# Reading the interface of a minibinder for Death-on-curing protein

The target is the Death-on-curing protein from Kineococcus.

Target sequence: MIRPVRYLTVGDLVRFTAIFPDGPYDVRDAGLLALAAERPQLQVLGRDAYPDLPRKAAALLHSIVRTRPLVDGNERTALLAALAMLHLNGTGVAATSARAGLALTRDVAEGTLDDVPEIAARLTRLVERGVSD

Starting binder sequence: MSREEREERTAERVWELLGELLGPRLSESLVVFVFLLAVEDEDEDDDEADERARRVVEAVRERLRRRR

Computed backbone of the complex, before any changes:
Amino acid sequence: MIRPVRYLTVGDLVRFTAIFPDGPYDVRDAGLLALAAERPQLQVLGRDAYPDLPRKAAALLHSIVRTRPLVDGNERTALLAALAMLHLNGTGVAATSARAGLALTRDVAEGTLDDVPEIAARLTRLVERGVSD
Amino acid sequence: MSREEREERTAERVWELLGELLGPRLSESLVVFVFLLAVEDEDEDDDEADERARRVVEAVRERLRRRR
């Protein structure tokens, strides 16, 4: 069954910042936040720039972490946004340690993990690590 | 505000906000992960973090049973 991908909006991203105890986080640059929200659905020459859900979620996470559109909480919000997008489109998220997810975002922030396909592979492993039960 | 009170308020926010976005697709796994992400304590060692994660999983499963 083929369903259109559902994408997160800028409003969704802003609402996510309110989940955290020290939130909501102020928006530092609304244009960068909007670009991050649009990145997963970008097309180049009529084709998706990010052709599958893991790469779409990775592109969203990468944009938020690297361009830092929020005053604070970019890493937590990026991780939540990526996982929420995967879940919204039917990918289950296994419960494991949030530390593994935050480590992923720190590697992206530091530049040691910067390749969208590689981020996508790591996100996939993250959501599968909580085992089947 | 105690740690327990902060965690309770965080759980309420997770349920409210993710429920609005995901509706019937909201899963136990995502709620647990988001809750753990929201309360992550960088000063905890791995054993303490594992114990907290186990406790949170149990609490979330209990809340999901009550909601159904």
């Amino acid at each position: 069954m083929i369903r259109p991908v559902r994408y997160l909006t800028v409003g969704d991203l802003v609402r996510f910042t309110a989940i955290f105890p020290d939130g909501p986080y102020d928006v530092r640059d609304a244009g960068l936040l909007a670009l991050a929200a649009e990145r997963p659905q970008l097309q180049v020459l009529g084709r998706d720039a990010y052709p599958d859900l893991p790469r779409k979620a990775a592109a969203l996470l990468h944009s938020i972490v690297r361009t830092r559109p929020l005053v604070d909480g970019n890493e937590r919000t990026a991780l939540l946004a990526a996982l929420a997008m995967l879940h919204l489109n039917g990918t289950g998220v296994a419960a494991t340690s949030a530390r593994a997810g935050l480590a992923l975002t720190r590697d992206v922030a530091e530049g040691t993990l910067d390749d969208v396909p590689e981020i996508a592979a790591r996100l996939t492993r993250l959501v599968e690590r909580g085992v089947s039960d | 505000m105690s740690r327990e009170e902060r965690e309770e308020r965080t759980a309420e926010r997770v349920w409210e906000l993710l429920g609005e976005l995901l509706g019937p697709r909201l899963s136990e796994s995502l709620v647990v992960f988001v809750f753990l992400l929201a309360v992550e304590d960088e000063d905890e060692d791995d054993d303490e973090a594992d114990e907290r994660a186990r406790r949170v999983v149990e609490a979330v499963r209990e809340r999901l049973r009550r909601r159904r």

Nothing here is measured in a lab: the structures are predicted, and each effect is judged by the score that the predicting model gives the interface.

## The loop and helix beside target His87

Q: How does the starting binder respond to Ser27Trp, in the loop between its first two helices?

A: The candidate is inferior by the score, so the start remains the current lead. Ser27 hydrogen-bonds through its backbone to target His87. With tryptophan there is no reliable placement to inspect, so crowding by the large ring is only a possible cause.

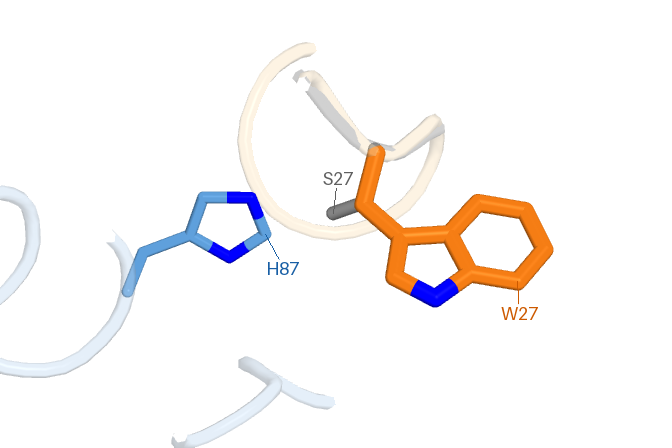
Ser27Trp beside target His87, with the old side chain gray, the new one orange and target residues blue. These views use one predicted model apiece and draw its polar contacts as dashes; the discussion ignores those that don't recur across predictions.

Q: What does Leu30Met do in helix 2?

A: The score is about level, and leucine stays. Leu30 rests against target His87 and Val93. The longer, flexible methionine also reaches target Leu83 and Ala84, to no evident advantage.

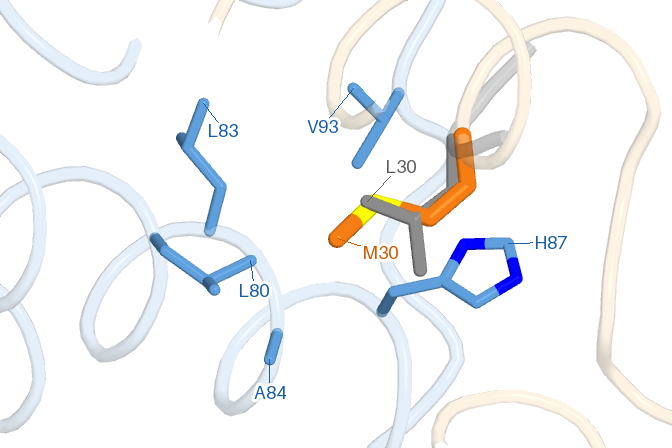
Leu30Met with target Leu80, Leu83, Ala84, His87 and Val93.

Q: And Leu30Phe at the same position?

A: This replacement is superior by the score and enters the current lead. Phenylalanine meets the same target residues as methionine: Leu83, Ala84, His87 and Val93. Reach alone therefore cannot explain the gain; a flat, rigid ring probably fills this mostly nonpolar patch more snugly.

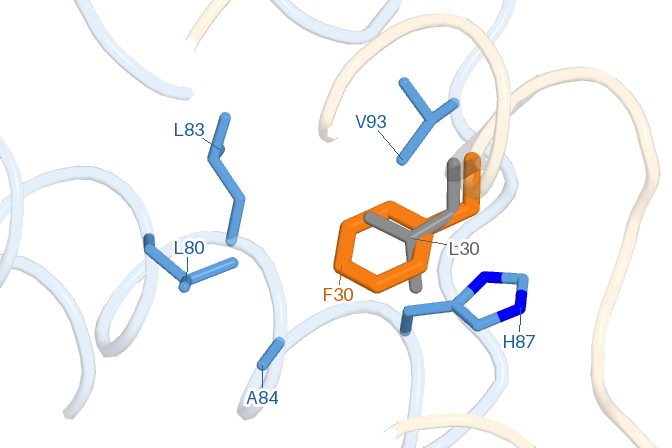
Leu30Phe with target Leu80, Leu83, Ala84, His87 and Val93.

## The rim and the length of helix 2

Q: What follows from Arg6Leu, early in helix 1?

A: The score hardly moves, and the replacement is set aside. Binder Arg6 has no consistent partner, whereas leucine touches target Pro21. Binder Arg25 also gains contact with target Leu88, and the backbone of binder Ala38 bonds to target Arg76. Added contacts need not improve a design.

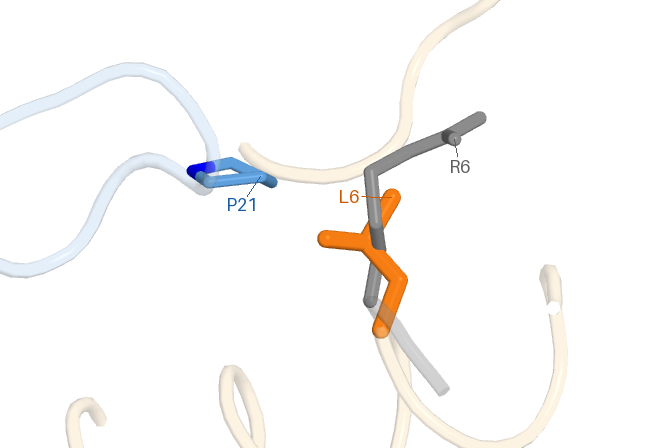
Arg6Leu beside target Pro21.

Q: How does Ser29Phe/Phe30Asn/Ala38Arg fare?

A: It is far inferior by the score and is dropped. In the current lead, Ser29 hydrogen-bonds to the backbone of target Val93, Phe30 covers its nonpolar patch and Ala38 touches target Phe20. The candidate cannot be placed with confidence. Putting polar groups at two nonpolar contacts is a plausible cause, but the replacements are not tested separately.

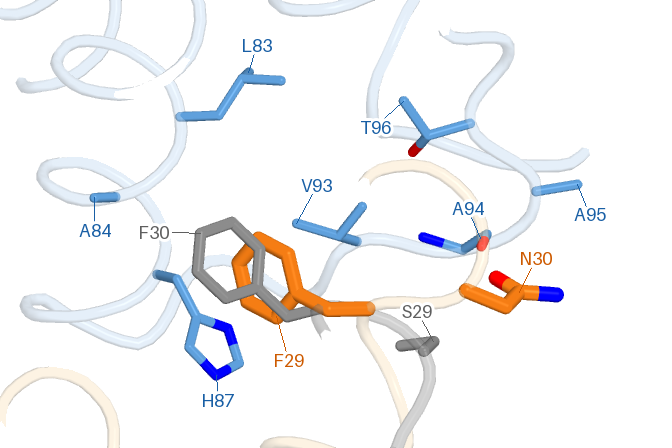
Ser29Phe/Phe30Asn laid onto the earlier design's pose, with target Leu83, His87, Val93 and neighbors.

Q: What about Val14Ala/Glu40Phe, in helix 1 and the loop after helix 2?

A: Far superior by the score, this pair is carried forward. Position 14 only grazes target Ile19 either way. Glu40 forms a salt bridge with target Arg99; phenylalanine gives that up, still lies against target Arg99 and Leu102, and adds target Ala98.

Elsewhere, binder Leu18 meets target Ile19, binder Leu21 meets target Leu88, and the backbone of binder Glu42 bonds to target Arg99, while binder Ser29 loses its bond to target Val93. Broader nonpolar packing may be responsible, though neither replacement can take sole credit.

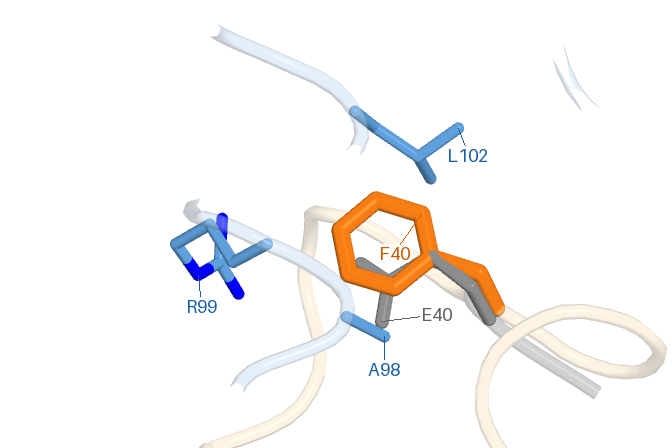
Glu40Phe with target Ala98, Arg99 and Leu102.

## Helix 1 and the loop that follows

Q: What is the effect of Leu17Glu?

A: The result is far inferior by the score and is discarded. Both side chains lie against target Arg15 and Ile19, and glutamate even adds a salt bridge to that arginine. The cost of shielding a charge from water beside the isoleucine probably outweighs the pairing. Binder Leu37 also loses contact with target Arg76.

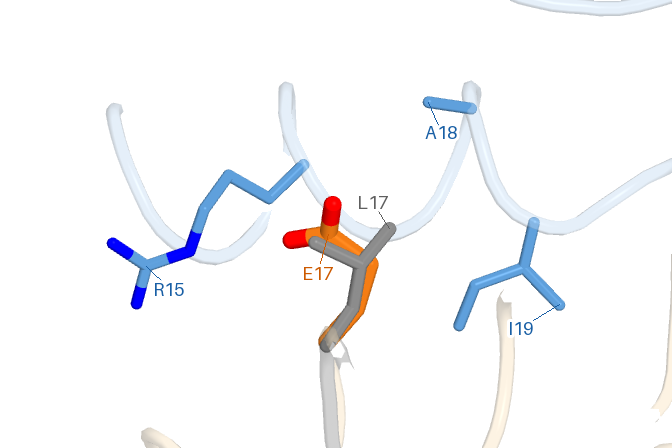
Leu17Glu with target Arg15, Ala18 and Ile19.

Q: How does Leu17Ile compare?

A: It is superior by the score and becomes the current lead. Isoleucine keeps the contacts with target Arg15 and Ile19 and adds target Ala18. Branching nearer the backbone may fit the target helix more closely in this particular design.

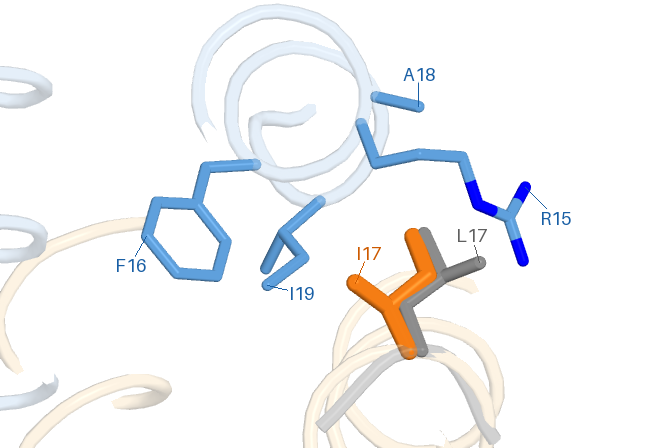
Leu17Ile with target Arg15, Phe16, Ala18 and Ile19.

Q: Back in the loop, what does Ser27Ile do?

A: It roughly ties with the current lead, which keeps serine. Ser27 now touches target Val93, while isoleucine leans on target His87 instead, and binder Leu18 loses target Phe16. The loop appears to tolerate a medium-sized side chain.

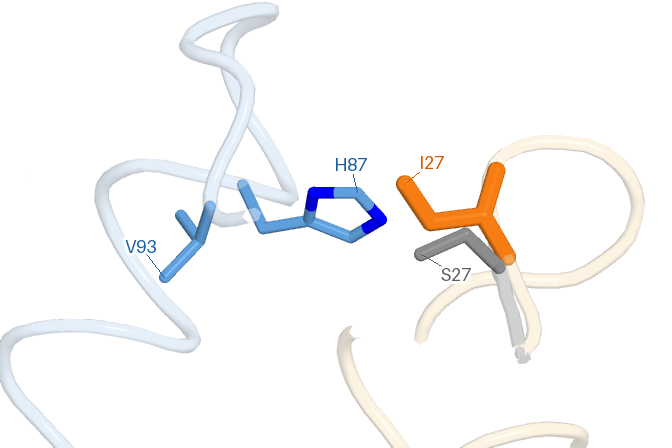
Ser27Ile with target His87 and Val93.

Q: What happens when Glu20Asp shortens an acidic side chain?

A: Little changes in the score, and Glu20 stays. Aspartate preserves the salt bridge to target Arg15 and also rests against it. The flexible arginine can apparently meet an acid of either length.

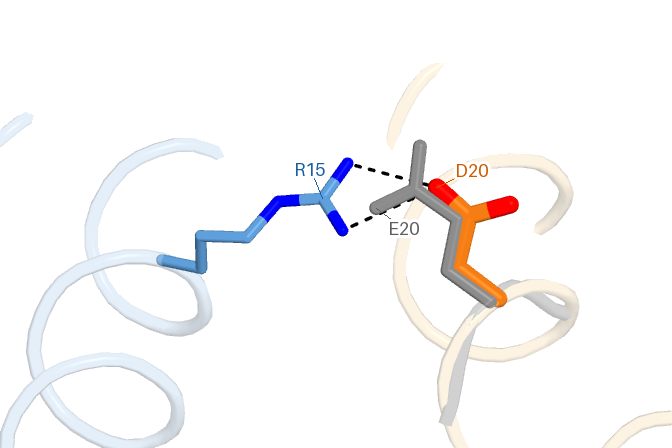
Glu20Asp beside target Arg15.

Q: How does Ile17Val/Leu18Phe/Leu21Phe perform?

A: By the score it is inferior, and it is not kept. Val17 trades target Ala18 for Phe16. Phe18 adds target Leu80 and Ala84 to Phe16 and Ile19, while Phe21 adds target Asp12 and Ala84 to Leu8, Phe16 and Leu88. Binder Arg13 gains a bond to the backbone of target Ile19. The wider contacts do not explain the decline; the rings may crowd each other, or valine may fit less well.

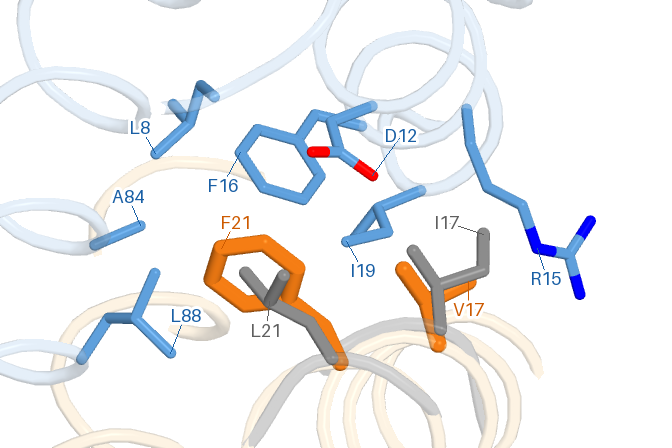
Ile17Val/Leu21Phe with target Leu8, Asp12, Arg15, Phe16, Ile19, Ala84 and Leu88.

Q: What does Leu18Ile do alone?

A: The two designs are comparable by the score, so Leu18 remains. Both isomers contact target Phe16 and Ile19, suggesting that either shape supplies enough nonpolar surface.

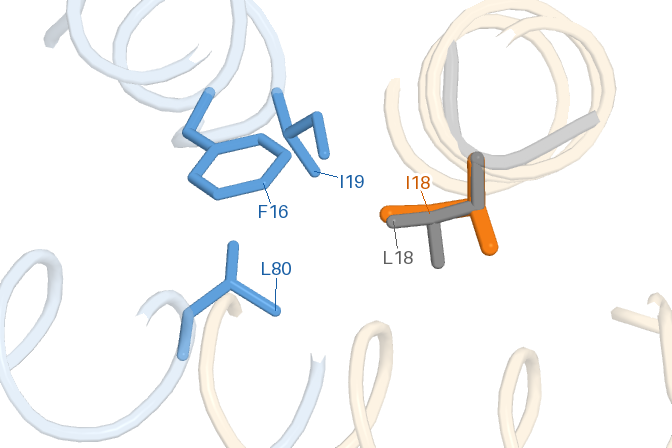
Leu18Ile with target Phe16, Ile19 and Leu80.

Q: Where does Arg13Thr/Ser27Thr land?

A: It lands about even and is not adopted. Arg13 hydrogen-bonds to the backbone of target Ala18, whereas Thr13 touches target Ile19. Position 27 shifts from target Val93 to His87, and binder Ile17 loses target Ala18. These exchanges may be minor, or they may cancel.

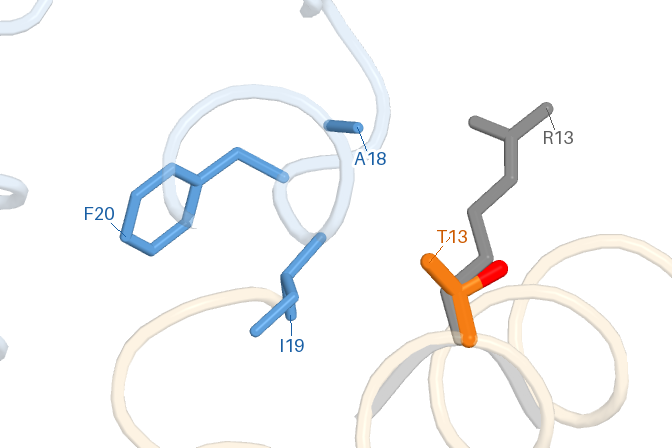
Arg13Thr with target Ala18, Ile19 and Phe20.

Q: What comes of Leu21Pro, late in helix 1?

A: The score is essentially unchanged, and leucine is retained. Proline keeps target Phe16, gives up target Leu8 and Leu88, and picks up target Asp12. Although proline often disrupts helices, a distortion this near the end may matter little, and leucine's reach seems dispensable.

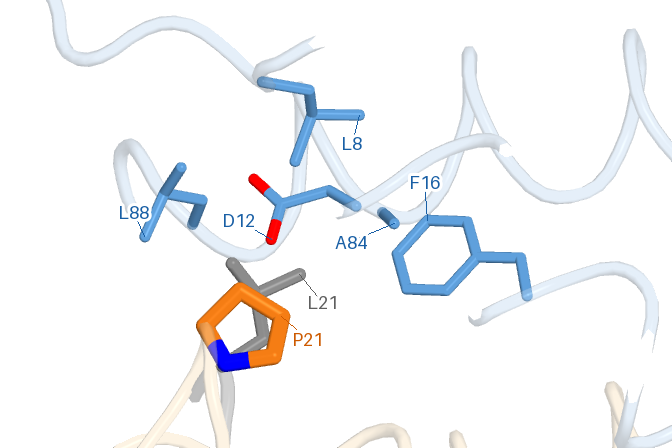
Leu21Pro with target Leu8, Asp12, Phe16, Ala84 and Leu88.

## Both helices around target Ile19 and Phe20

Q: How does Arg13Met/Ile17Asp/Ala38Leu turn out?

A: This candidate is far inferior by the score, and the current lead stands. Met13 loses the bond to target Ala18, and Asp17 keeps target Ile19 but loses target Arg15 and Ala18. Leu38 spreads from target Phe20 onto Ile19 and Pro21, while binder Phe33, Val34 and Leu37 lose target Leu79, Ile19 and Phe20, respectively. Bulk at 38 may lift helix 2 away, and the acid at 17 recalls Leu17Glu, but neither cause is isolated.

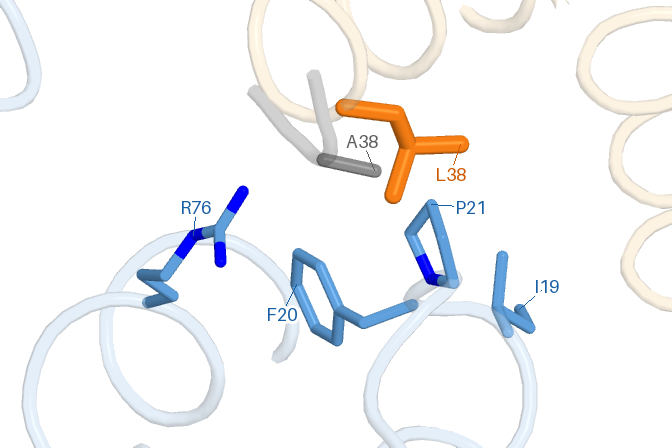
Ala38Leu with target Ile19, Phe20, Pro21 and Arg76.

Q: What is the outcome of Leu21Val/Val34Thr/Phe40Pro?

A: The combination is superior by the score, and all three replacements join the current lead. Val21 keeps target Phe16 and exchanges target Leu8 and Leu88 for Asp12. Thr34, similar in shape to valine, still touches target Ile19 and Leu80. Pro40 has no lasting target contact, and binder Glu42 loses its bond to target Arg99.

In return, binder Arg6 meets target Pro21, binder Leu22 meets target Ala84, and the backbone of binder Leu37 bonds to target Arg76. The binder may settle differently as a whole, with each replacement's share unknown.

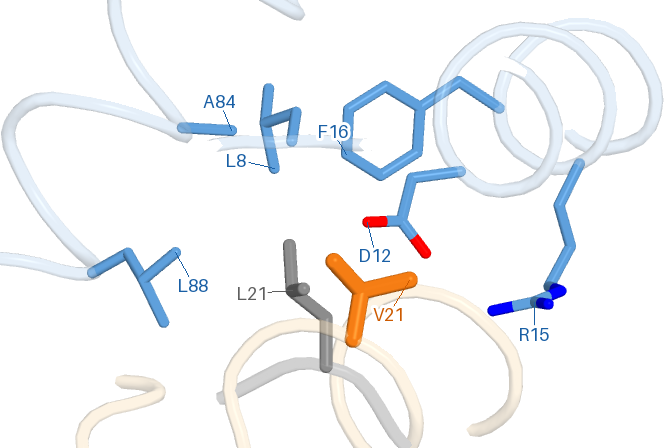
Leu21Val with target Leu8, Asp12, Arg15, Phe16, Ala84 and Leu88.

Q: What does Leu26Phe/Phe30Asp/Leu37Phe bring?

A: It proves far inferior by the score and is rejected. Position 26 goes from brushing target His87 to having no regular partner. Asp30 touches and hydrogen-bonds to that histidine but abandons target Leu80, Leu83, Ala84 and Val93. Phe37 keeps leucine's packing partners but loses the backbone bond to target Arg76, and binder Arg25 and Ser27 also lose hydrogen bonds. Uncovering the nonpolar patch at position 30 is a likely contributor, though it is not tested alone.

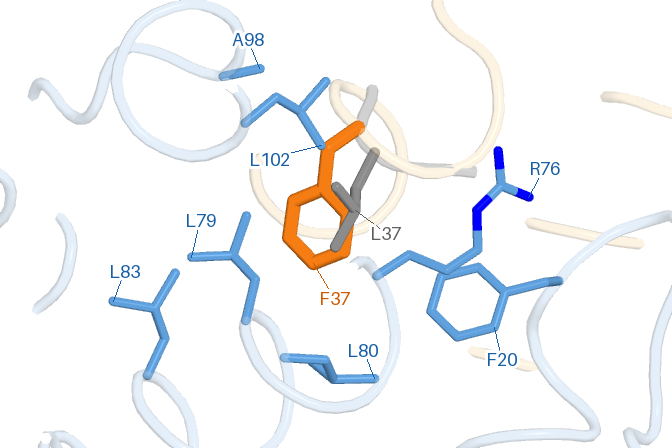
Leu37Phe with target Phe20, Arg76, Leu79, Leu80, Leu102 and neighbors.

Q: How does Thr34Leu affect the design?

A: Leucine is inferior by the score, so threonine stays. The larger side chain adds target Phe20 to Ile19 and Leu80, but binder Leu37 loses its own contact with target Leu80. This suggests a space sized for valine or threonine, where extra bulk displaces a neighbor.

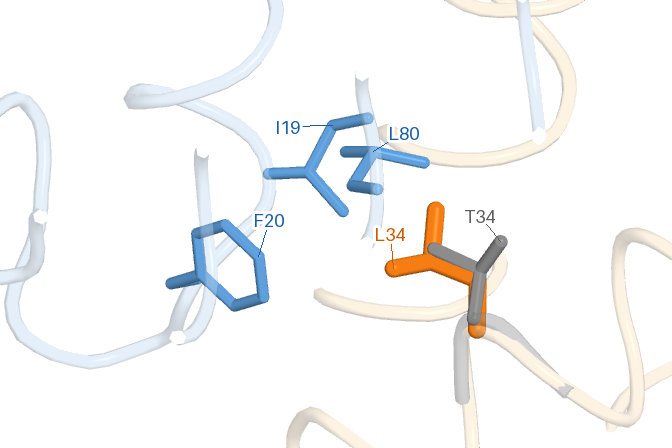
Thr34Leu with target Ile19, Phe20 and Leu80.

Q: What does Ile17Leu do in this setting?

A: The score is about the same, and Ile17 is kept. Leucine holds target Arg15, Ala18 and Ile19 but loses target Phe16. Isoleucine's earlier advantage therefore seems to depend on the surrounding residues.

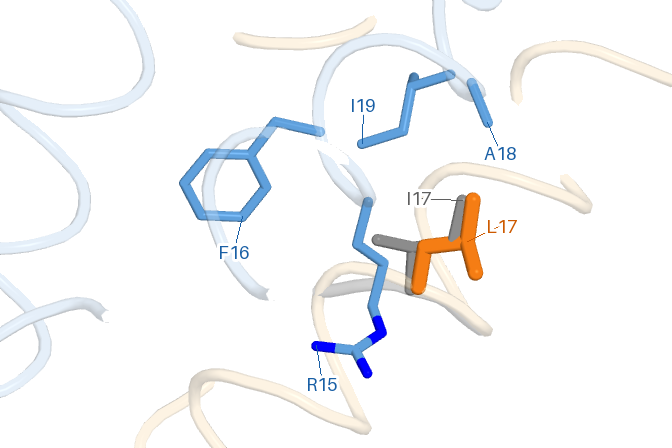
Ile17Leu with target Arg15, Phe16, Ala18 and Ile19.

## The whole interface

The best design carries Val14Ala/Leu17Ile/Leu21Val/Leu30Phe/Val34Thr/Glu40Pro. It is far superior to the start by the score, and its interface is predicted with confidence.

Final binder sequence: MSREEREERTAERAWEILGEVLGPRLSESFVVFTFLLAVPDEDEDDDEADERARRVVEAVRERLRRRR

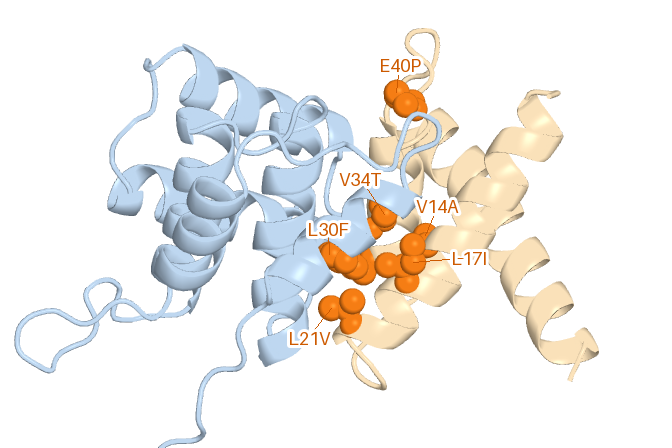
The final complex, with the target pale blue, the binder pale orange and side chains that differ from the start as orange spheres.

The predictions favor a largely nonpolar face built from two binder helices. On helix 1, isoleucine or leucine at 17 and 18 covers the area around target Phe16 and Ile19, position 21 can be small, and Leu22 meets target Ala84, His87 and Leu88. On helix 2, they favor phenylalanine at 30 and a compact residue at 34, alongside binder Phe33 and Leu37 around target Leu79, and a small Ala38 against target Phe20.

Polar contacts line the modelled edges: an acid at binder position 20 pairs with target Arg15, binder Asp46 pairs with target Arg99, and the first loop's backbone bonds to target His87. The predictions disfavor an acid at binder position 17, tryptophan at 27 and leucine at 34. On the less direct evidence of combined replacements, they also disfavor small polar residues at 30, bulk at 38 and paired aromatic rings at 18 and 21.